Client: The target is a bacterial protein of the nuclear transport factor 2 family, and my design is a 65-residue minibinder.

Target: MTRTEAFEKAWRLAMKGDFTLVDEIYHPDYKATDVTTGIEHNLADDKAVVSSFAEEVTIGPYKTLSESENSLQVHPFSRFKNKEIFNSGKTSITYKEGKIVTQTSTMEDLDYDPSEGQDWNWEDYE

Starting design: GKPTPSELAMMIQSVIIRIARKMREKGLEEIAEEYLKKLFKELSDLIIELPEQVPEVMEEKLEEQ

Predicted structure:
């Protein structure tokens, strides 16, 4: 299982309320920073956010943008359910002792549906 | 200008984090999940209702306030 596949599987289950894989892949020293506000947050905060939007947002497939020995950058698509609001995310991850220790994310608006003309649809991820 | 949907979504997530922390401090974890889901839904509906551009008439009124 690639690191991108492990990350996606963990958070896909988390969207359904199962955090067991999330708890396995994160380092105890994990810290994230919101690049917009500068606010630091921890894994408990991340779980609260995902739980809060799970019924309103669909997260589409993840792609690997870059990878090194201790870093990974992934690119998910997202949509507000039943709405024409689409986003593209970029999450930069660093590892310590084989577990995620830092995470920084950005989000961009899309003026198009990224699933159009592709071999996937949003309902596959709901 | 006005914030984009992505900027609003990031601000909503920041609010959720702060409220989640406060609820944990007060021992309200039992009700936190349902409360935060409802809060996210209410706030996300504002993203839909924000206009892409502020109409010229609305812009003039905002400047007067």
């Amino acid at each position: 299982m690639t690191r991108t596949e492990a990350f996606e599987k963990a958070w896909r289950l988390a969207m359904k309320g199962d955090f067991t894989l999330v708890d396995e892949i994160y380092h105890p020293d994990y810290k994230a920073t919101d690049v917009t506000t500068g606010i630091e947050h921890n894994l408990a905060d991340d779980k609260a956010v995902v739980s809060s939007f799970a019924e309103e947002v669909t997260i589409g497939p993840y792609k690997t943008l870059s990878e090194s020995e201790n870093s990974l950058q992934v690119h998910p698509f997202s949509r507000f359910k039943n709405k024409e609001i689409f986003n593209s995310g970029k999450t930069s991850i660093t590892y310590k002792e084989g577990k995620i220790v830092t995470q920084t994310s950005t989000m961009e608006d899309l003026d198009y549906d990224p699933s159009e003309g592709q071999d996937w649809n949003w309902e596959d991820y709901e | 200008g006005k914030p984009t949907p992505s900027e609003l979504a990031m601000m909503i997530q920041s609010v959720i984090i702060r409220i989640a922390r406060k609820m944990r401090e007060k021992g309200l974890e039992e009700i936190a999940e349902e409360y935060l889901k409802k809060l996210f839904k209410e706030l996300s509906d504002l993203i839909i209702e924000l206009p892409e551009q502020v109409p010229e008439v609305m812009e003039e009124k905002l400047e007067e306030q």

Where does it sit?

Consultant: Its first two helices lie against the target's helical stretch around Asp45 to Glu56 and nearby strands bearing Phe80, Met107 and Asp109. All structures and changes in binding here are computed, not measured.

Client: For the first trial, true or false: T4N with I17H weakens predicted binding.

Consultant: True, greatly. The binder's Asn4 loses threonine's hydrogen bond to target Asp109. In helix 1, His17 adds hydrogen bonds to target His41 and Asp46, but binder Arg21 loses its salt bridge to target Asp45. Either loss may outweigh the gains.

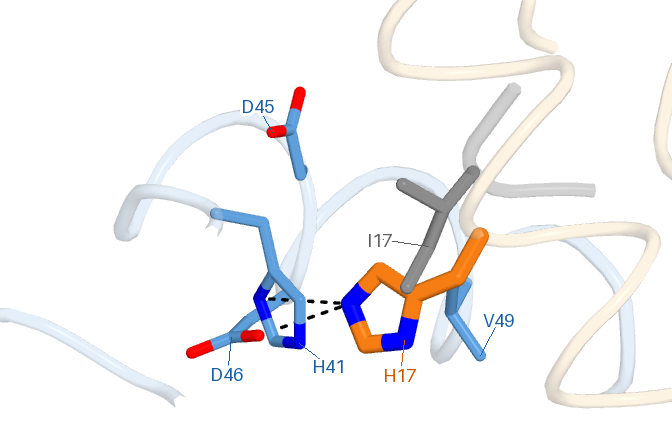
I17H beside target His41, Asp45, Asp46 and Val49, with the old side chain gray, the new one orange and target residues blue. Each close-up shows one of several predicted models, with close polar atoms joined by dashes; the text follows the consensus of the predictions, so the two can differ.

Client: Is binding lost with A20P and R24V?

Consultant: Yes, it is predicted to fall sharply, and the binder cannot be placed reliably. Valine cannot keep binder Arg24's salt bridge to target Asp45, and proline probably distorts helix 1.

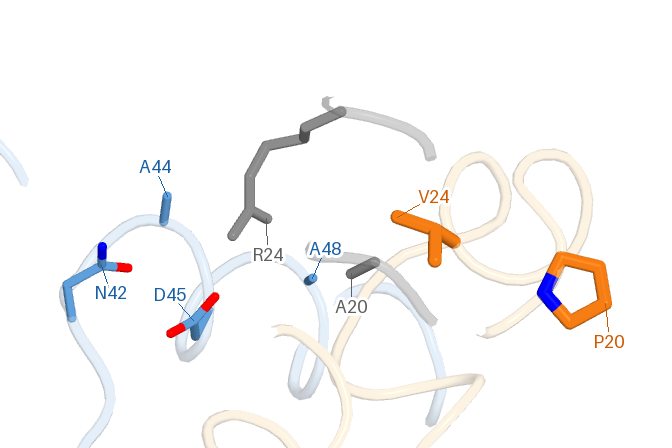
A20P and R24V overlaid on the earlier pose, near target Asn42, Ala44, Asp45 and Ala48.

Client: Should S6A with I48V go into affinity maturation?

Consultant: Optional; predicted binding seems unaffected. The binder's Ala6 gives up serine's side-chain hydrogen bonds to target Asn87 and Asp109 but keeps its backbone bond to Asp109. The shorter Val48 in helix 2 leaves target Ile85 yet still meets Lys83. I keep the starting design.

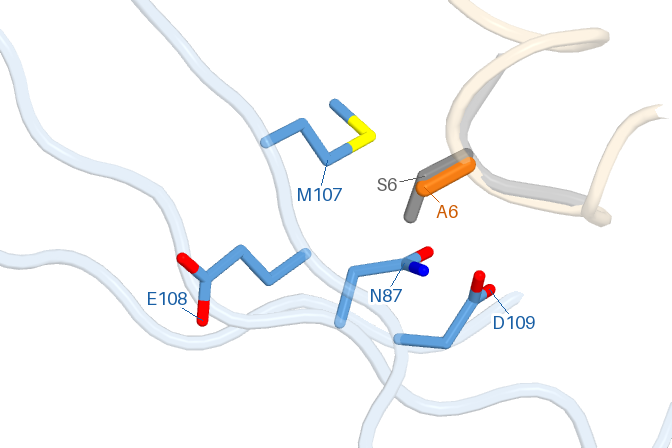
S6A beside target Asn87, Met107, Glu108 and Asp109.

Client: With E33A and K37R, would the complex be more or less stable?

Consultant: Less stable, in the model. In helix 2, binder Glu33 only grazes target Ser51, so alanine removes little contact. Arg37 retains lysine's salt bridge to target Glu55 but leaves Ser51 and Ser52, suggesting that charge alone is not enough.

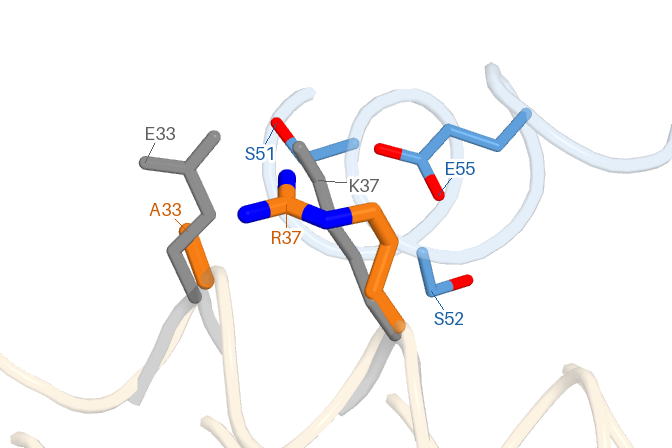
K37R and E33A with target Ser51, Ser52 and Glu55.

Client: True or false: E25A with E64L makes a weaker binder.

Consultant: False, it is predicted to be stronger. Neither position, in binder helices 1 and 3, touches the target steadily before or after, so contacts don't explain it. Shedding negative charge may help against an acidic target. Both mutations carry forward in the best design so far.

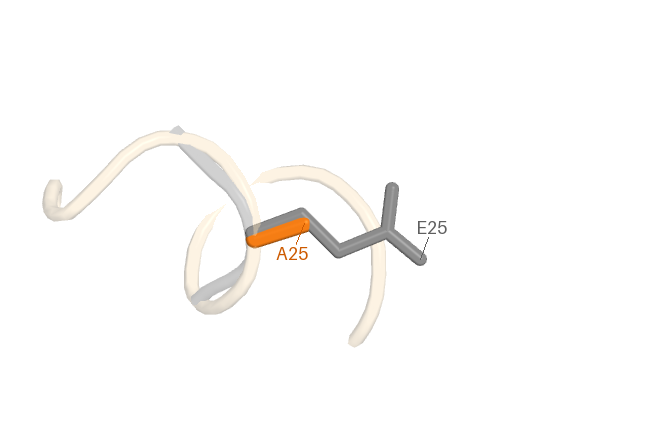
E25A, with no target residue close enough to draw.

Client: Do I lose binding with I16Q and K37R?

Consultant: Yes, predicted binding declines. The binder's Gln16 stays against target Val49 and swaps isoleucine's packing against Ser52 for a hydrogen bond. Arg37 again leaves target Ser51 and Ser52, and binder Arg21 loses its salt bridge. K37R is common to two setbacks, though never tested alone.

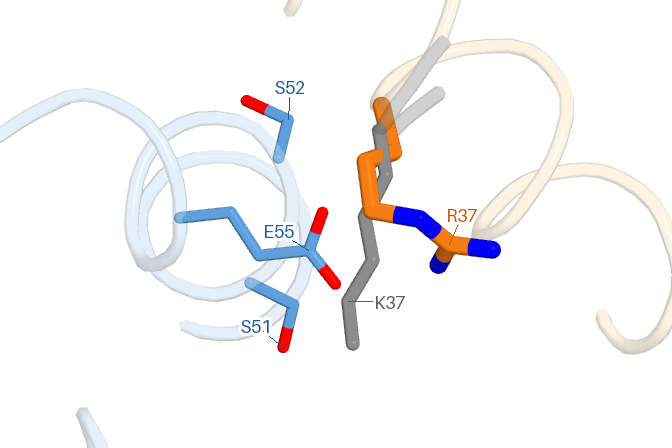
K37R near target Ser51, Ser52 and Glu55.

Client: Do A9Q and A20K belong in the maturation round?

Consultant: Yes; they seem to boost predicted binding. Both helix 1 alanines only skim the target. Gln9 reaches target Phe80 and Met107 and hydrogen-bonds to Asn87, which binder Ser6 releases. Lys20 rests against target Ala48 and forms a salt bridge with Asp45. Longer side chains plausibly fill unused space, and both join the best design so far.

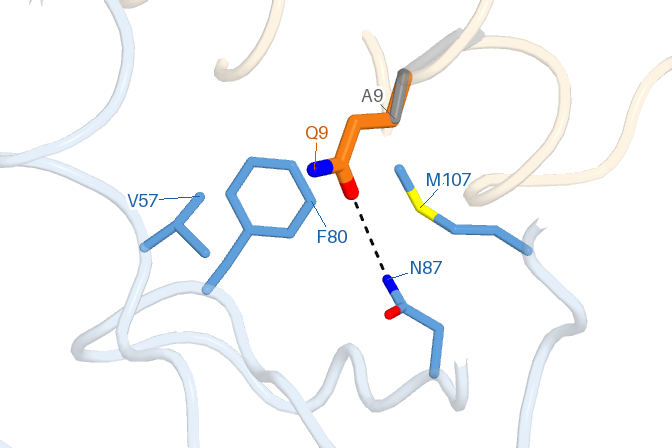
A9Q among target Val57, Phe80, Asn87 and Met107.

Client: Would E33P with I48V make the complex more or less stable?

Consultant: Much less stable, as modelled. The binder shifts, Pro33 makes no lasting contact, and Val48 loses isoleucine's hold on target Lys83 and Ile85. Since I48V was tolerated earlier, I suspect proline disturbs helix 2.

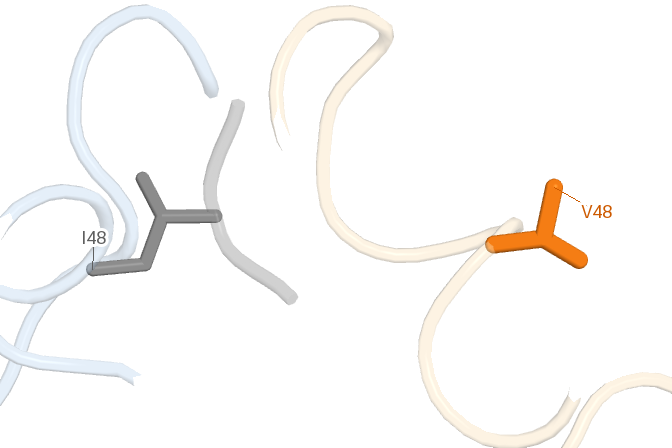
I48V with the old binder overlaid on the new pose and no target residue close enough to draw.

Client: True or false: S6A with M10K weakens the binder.

Consultant: True, the predicted drop is large. Binder Met10 lies against target Thr106 and Met107, whereas neither Lys10 nor Ala6 keeps steady contact. S6A was tolerated before, so a charge on this largely nonpolar patch is the likelier cause.

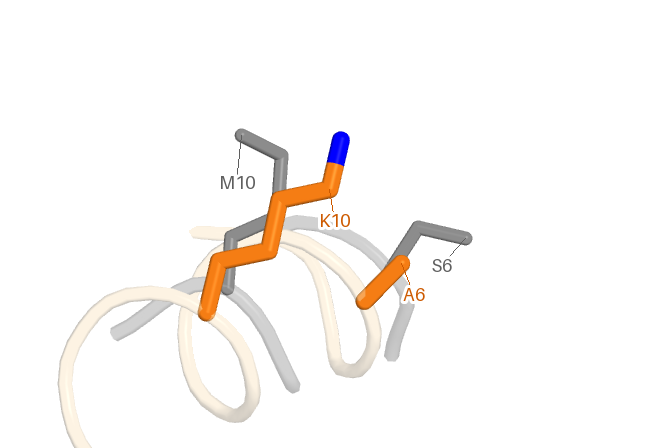
S6A and M10K with the old binder overlaid on the new pose and no target residue near enough to show.

Client: Is binding lost with M10F and I48V?

Consultant: No, the prediction preserves it. The binder's Phe10 covers target Thr106 and Met107 as methionine does, and Val48 keeps Lys83 while leaving Ile85. Another hydrophobic residue apparently serves at position 10, but the best design so far stands.

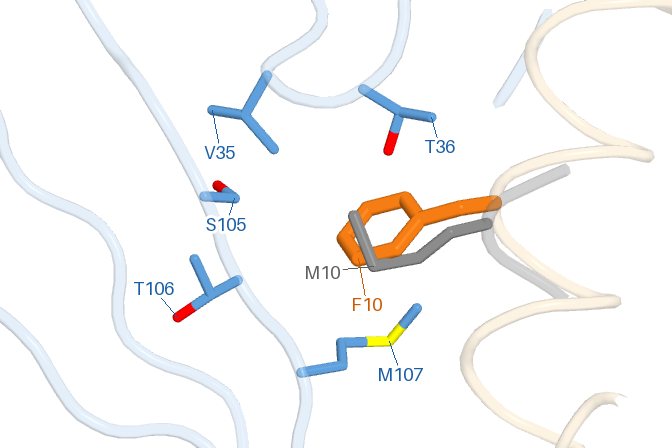
M10F beside target Val35, Thr36, Ser105, Thr106 and Met107.

Client: Should I take S6A and E7Q into maturation?

Consultant: They are optional, with predicted binding about level, so I leave them out. Binder Ala6 loses the hydroxyl but still nestles against target Met107, Glu108 and Asp109, keeping its backbone bond. Position 7 has no lasting contact either way.

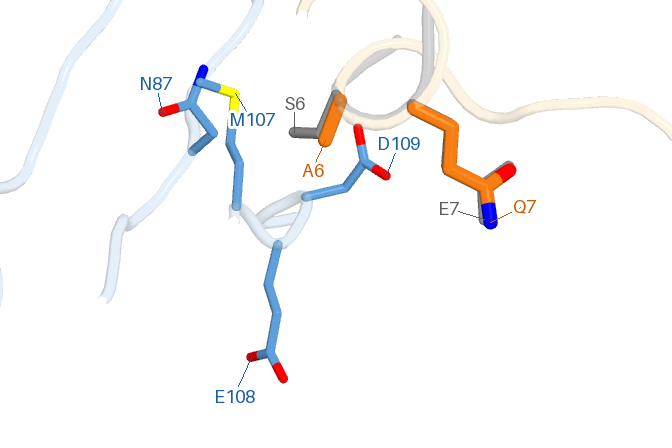
S6A and E7Q with target Asn87, Met107, Glu108 and Asp109.

Client: With I16R and K20H, is the complex more or less stable?

Consultant: Far less stable, by prediction. The binder's His20, shorter and mostly uncharged, keeps target Ala48 but loses the Asp45 salt bridge. Arg16, like glutamine earlier, stays on target Val49 and hydrogen-bonds to Ser52, which may be a poor trade for isoleucine's nonpolar fit. Binder Lys37 also loses its bridge to target Glu55.

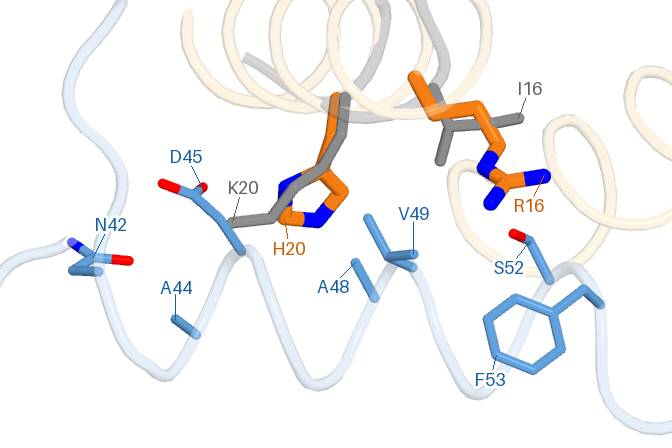
I16R and K20H near target Asp45, Ala48, Val49 and Ser52.

Client: True or false: R21Y with E33D gives a weaker binder.

Consultant: True, much weaker in the model. Binder Arg21 touches target His41, hydrogen-bonds to the Glu40 backbone and pairs with Asp45; Tyr21 keeps none of this. Asp33 merely brushes target Ala48 instead of Ser51, so losing arginine probably matters more.

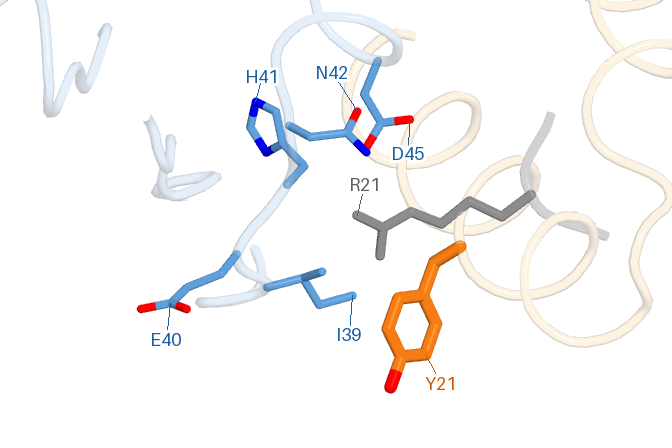
R21Y beside target Ile39, Glu40, His41, Asn42 and Asp45.

Client: Do S6A and Q9S cost me binding?

Consultant: No, computed binding holds, though neither is adopted. Binder Ala6 keeps its backbone bond to target Asp109. Ser9 only skims target Phe80 and Met107 and loses the bond to Asn87. This hints that Gln9 is dispensable and Lys20 may account for more of their joint gain.

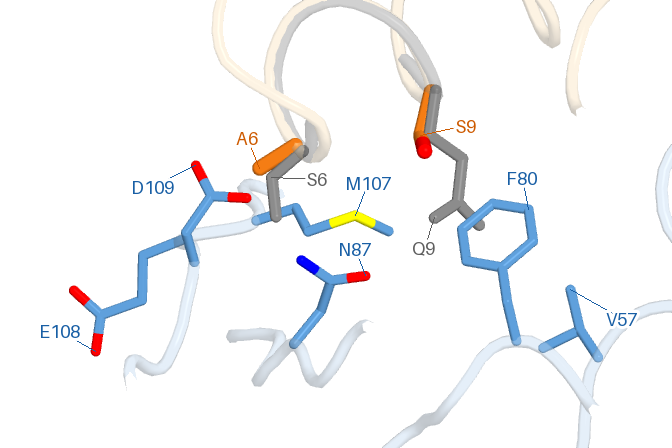
S6A and Q9S near target Phe80, Asn87, Met107 and Asp109.

Client: Are S6A and M10Y worth including in maturation?

Consultant: No; they seem to undermine predicted binding badly. Binder Tyr10 keeps methionine's packing and adds hydrogen bonds to the target backbone at Ser105, Thr106 and Met107. Yet Ala6 has less contact, and binder Gln9 and Lys20 lose their polar links to target Asn87 and Asp45. As phenylalanine was tolerated, accommodating the hydroxyl may pull helix 1 out of place.

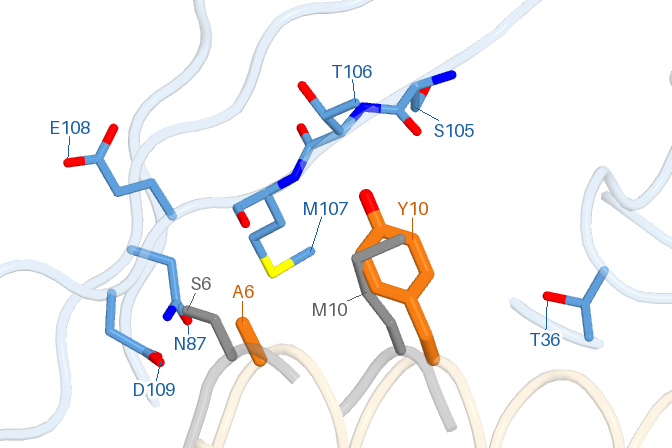
S6A and M10Y with target Asn87, Ser105, Thr106, Met107 and Asp109.

Client: Would T4R and L36H leave the complex more or less stable?

Consultant: The model says far less stable, and finds no trustworthy placement. Arginine replaces the loop threonine that hydrogen-bonds to target Asp109. Binder Leu36 hardly reaches target Ser52, so histidine might instead disturb the binder's own helical packing. I can't separate the two.

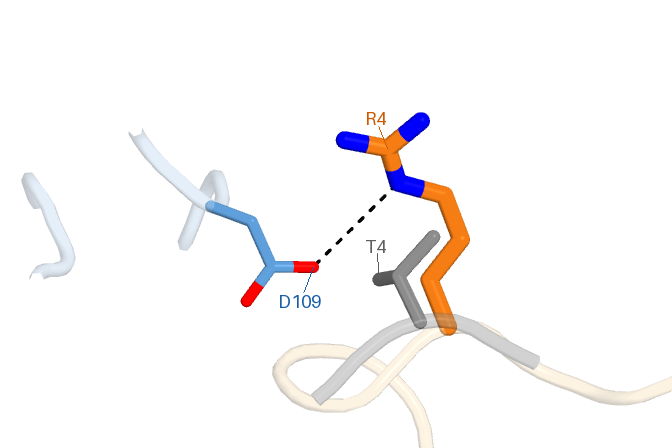
T4R next to target Asp109.

Client: True or false: P5N with K37F weakens binding.

Consultant: True; predicted binding falls steeply, and the binder's position becomes uncertain. Binder Pro5 leans on target Asp109 at the start of helix 1, and asparagine may loosen that turn. Phenylalanine cannot replace Lys37's salt bridge to target Glu55.

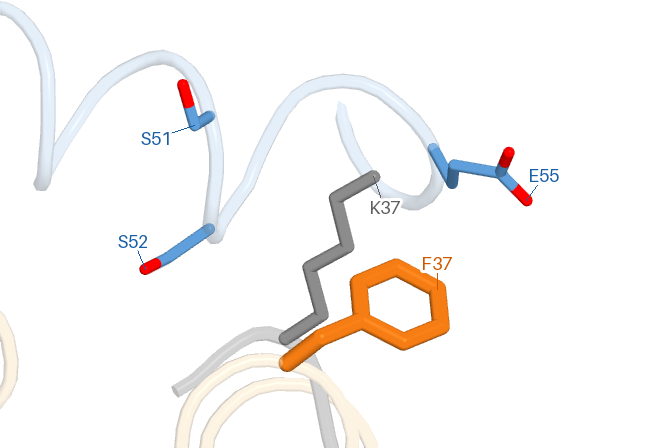
K37F beside target Ser51, Ser52 and Glu55.

Client: Is binding lost with E33R and F40N?

Consultant: Yes, heavily in the prediction, with no dependable bound arrangement. Binder Phe40 in helix 2 sits among target Ser52, Phe53, Glu56, Val57 and Phe80. Small, polar asparagine would probably leave that largely hydrophobic pocket unfilled, although reversing the charge at binder position 33 could contribute.

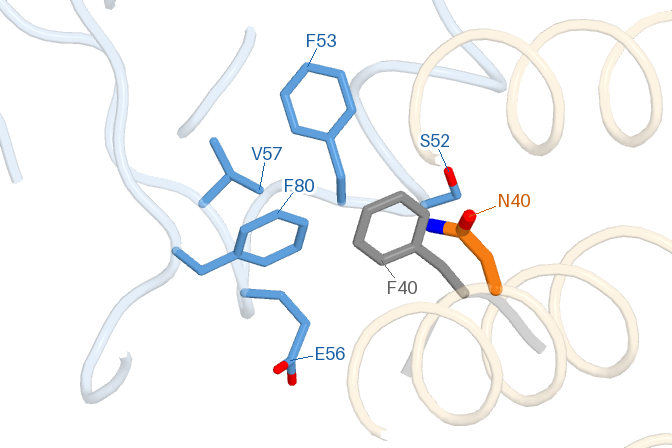
F40N overlaid on the earlier pose, among target Ser52, Phe53, Glu56, Val57 and Phe80.

Client: Which design is best overall?

Consultant: The one carrying A9Q, A20K, E25A and E64L. It has a confidently modelled interface and is predicted to bind better than the start.

Final design: GKPTPSELQMMIQSVIIRIKRKMRAKGLEEIAEEYLKKLFKELSDLIIELPEQVPEVMEEKLELQ

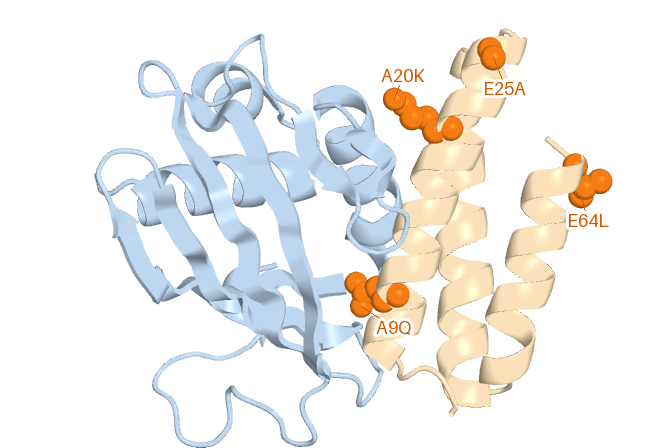
The whole final complex, target pale blue and binder pale orange, with side chains that differ from the start as orange spheres.

Client: What does this target want from a binder?

Consultant: Mutations came in pairs, so individual preferences are inferred. The predictions favor hydrophobic binder residues along the middle of the site: methionine or phenylalanine at 10 against target Met107, isoleucines at 16 and 17 against Val49, and Phe40 between Phe53 and Phe80. Around these they favor positive partners for the target's acids: Lys20 and Arg21 for Asp45, and Lys37 for Glu55. They also favor keeping the binder's Thr4 and Pro5 by target Asp109, and removing its glutamates at 25 and 64 together.

Binder positions 6, 9 and 48 can tolerate smaller side chains. The predictions argue against prolines within the helices, lysine or tyrosine at 10, arginine or phenylalanine at 37, and trading hydrophobic packing or salt bridges for extra hydrogen bonds.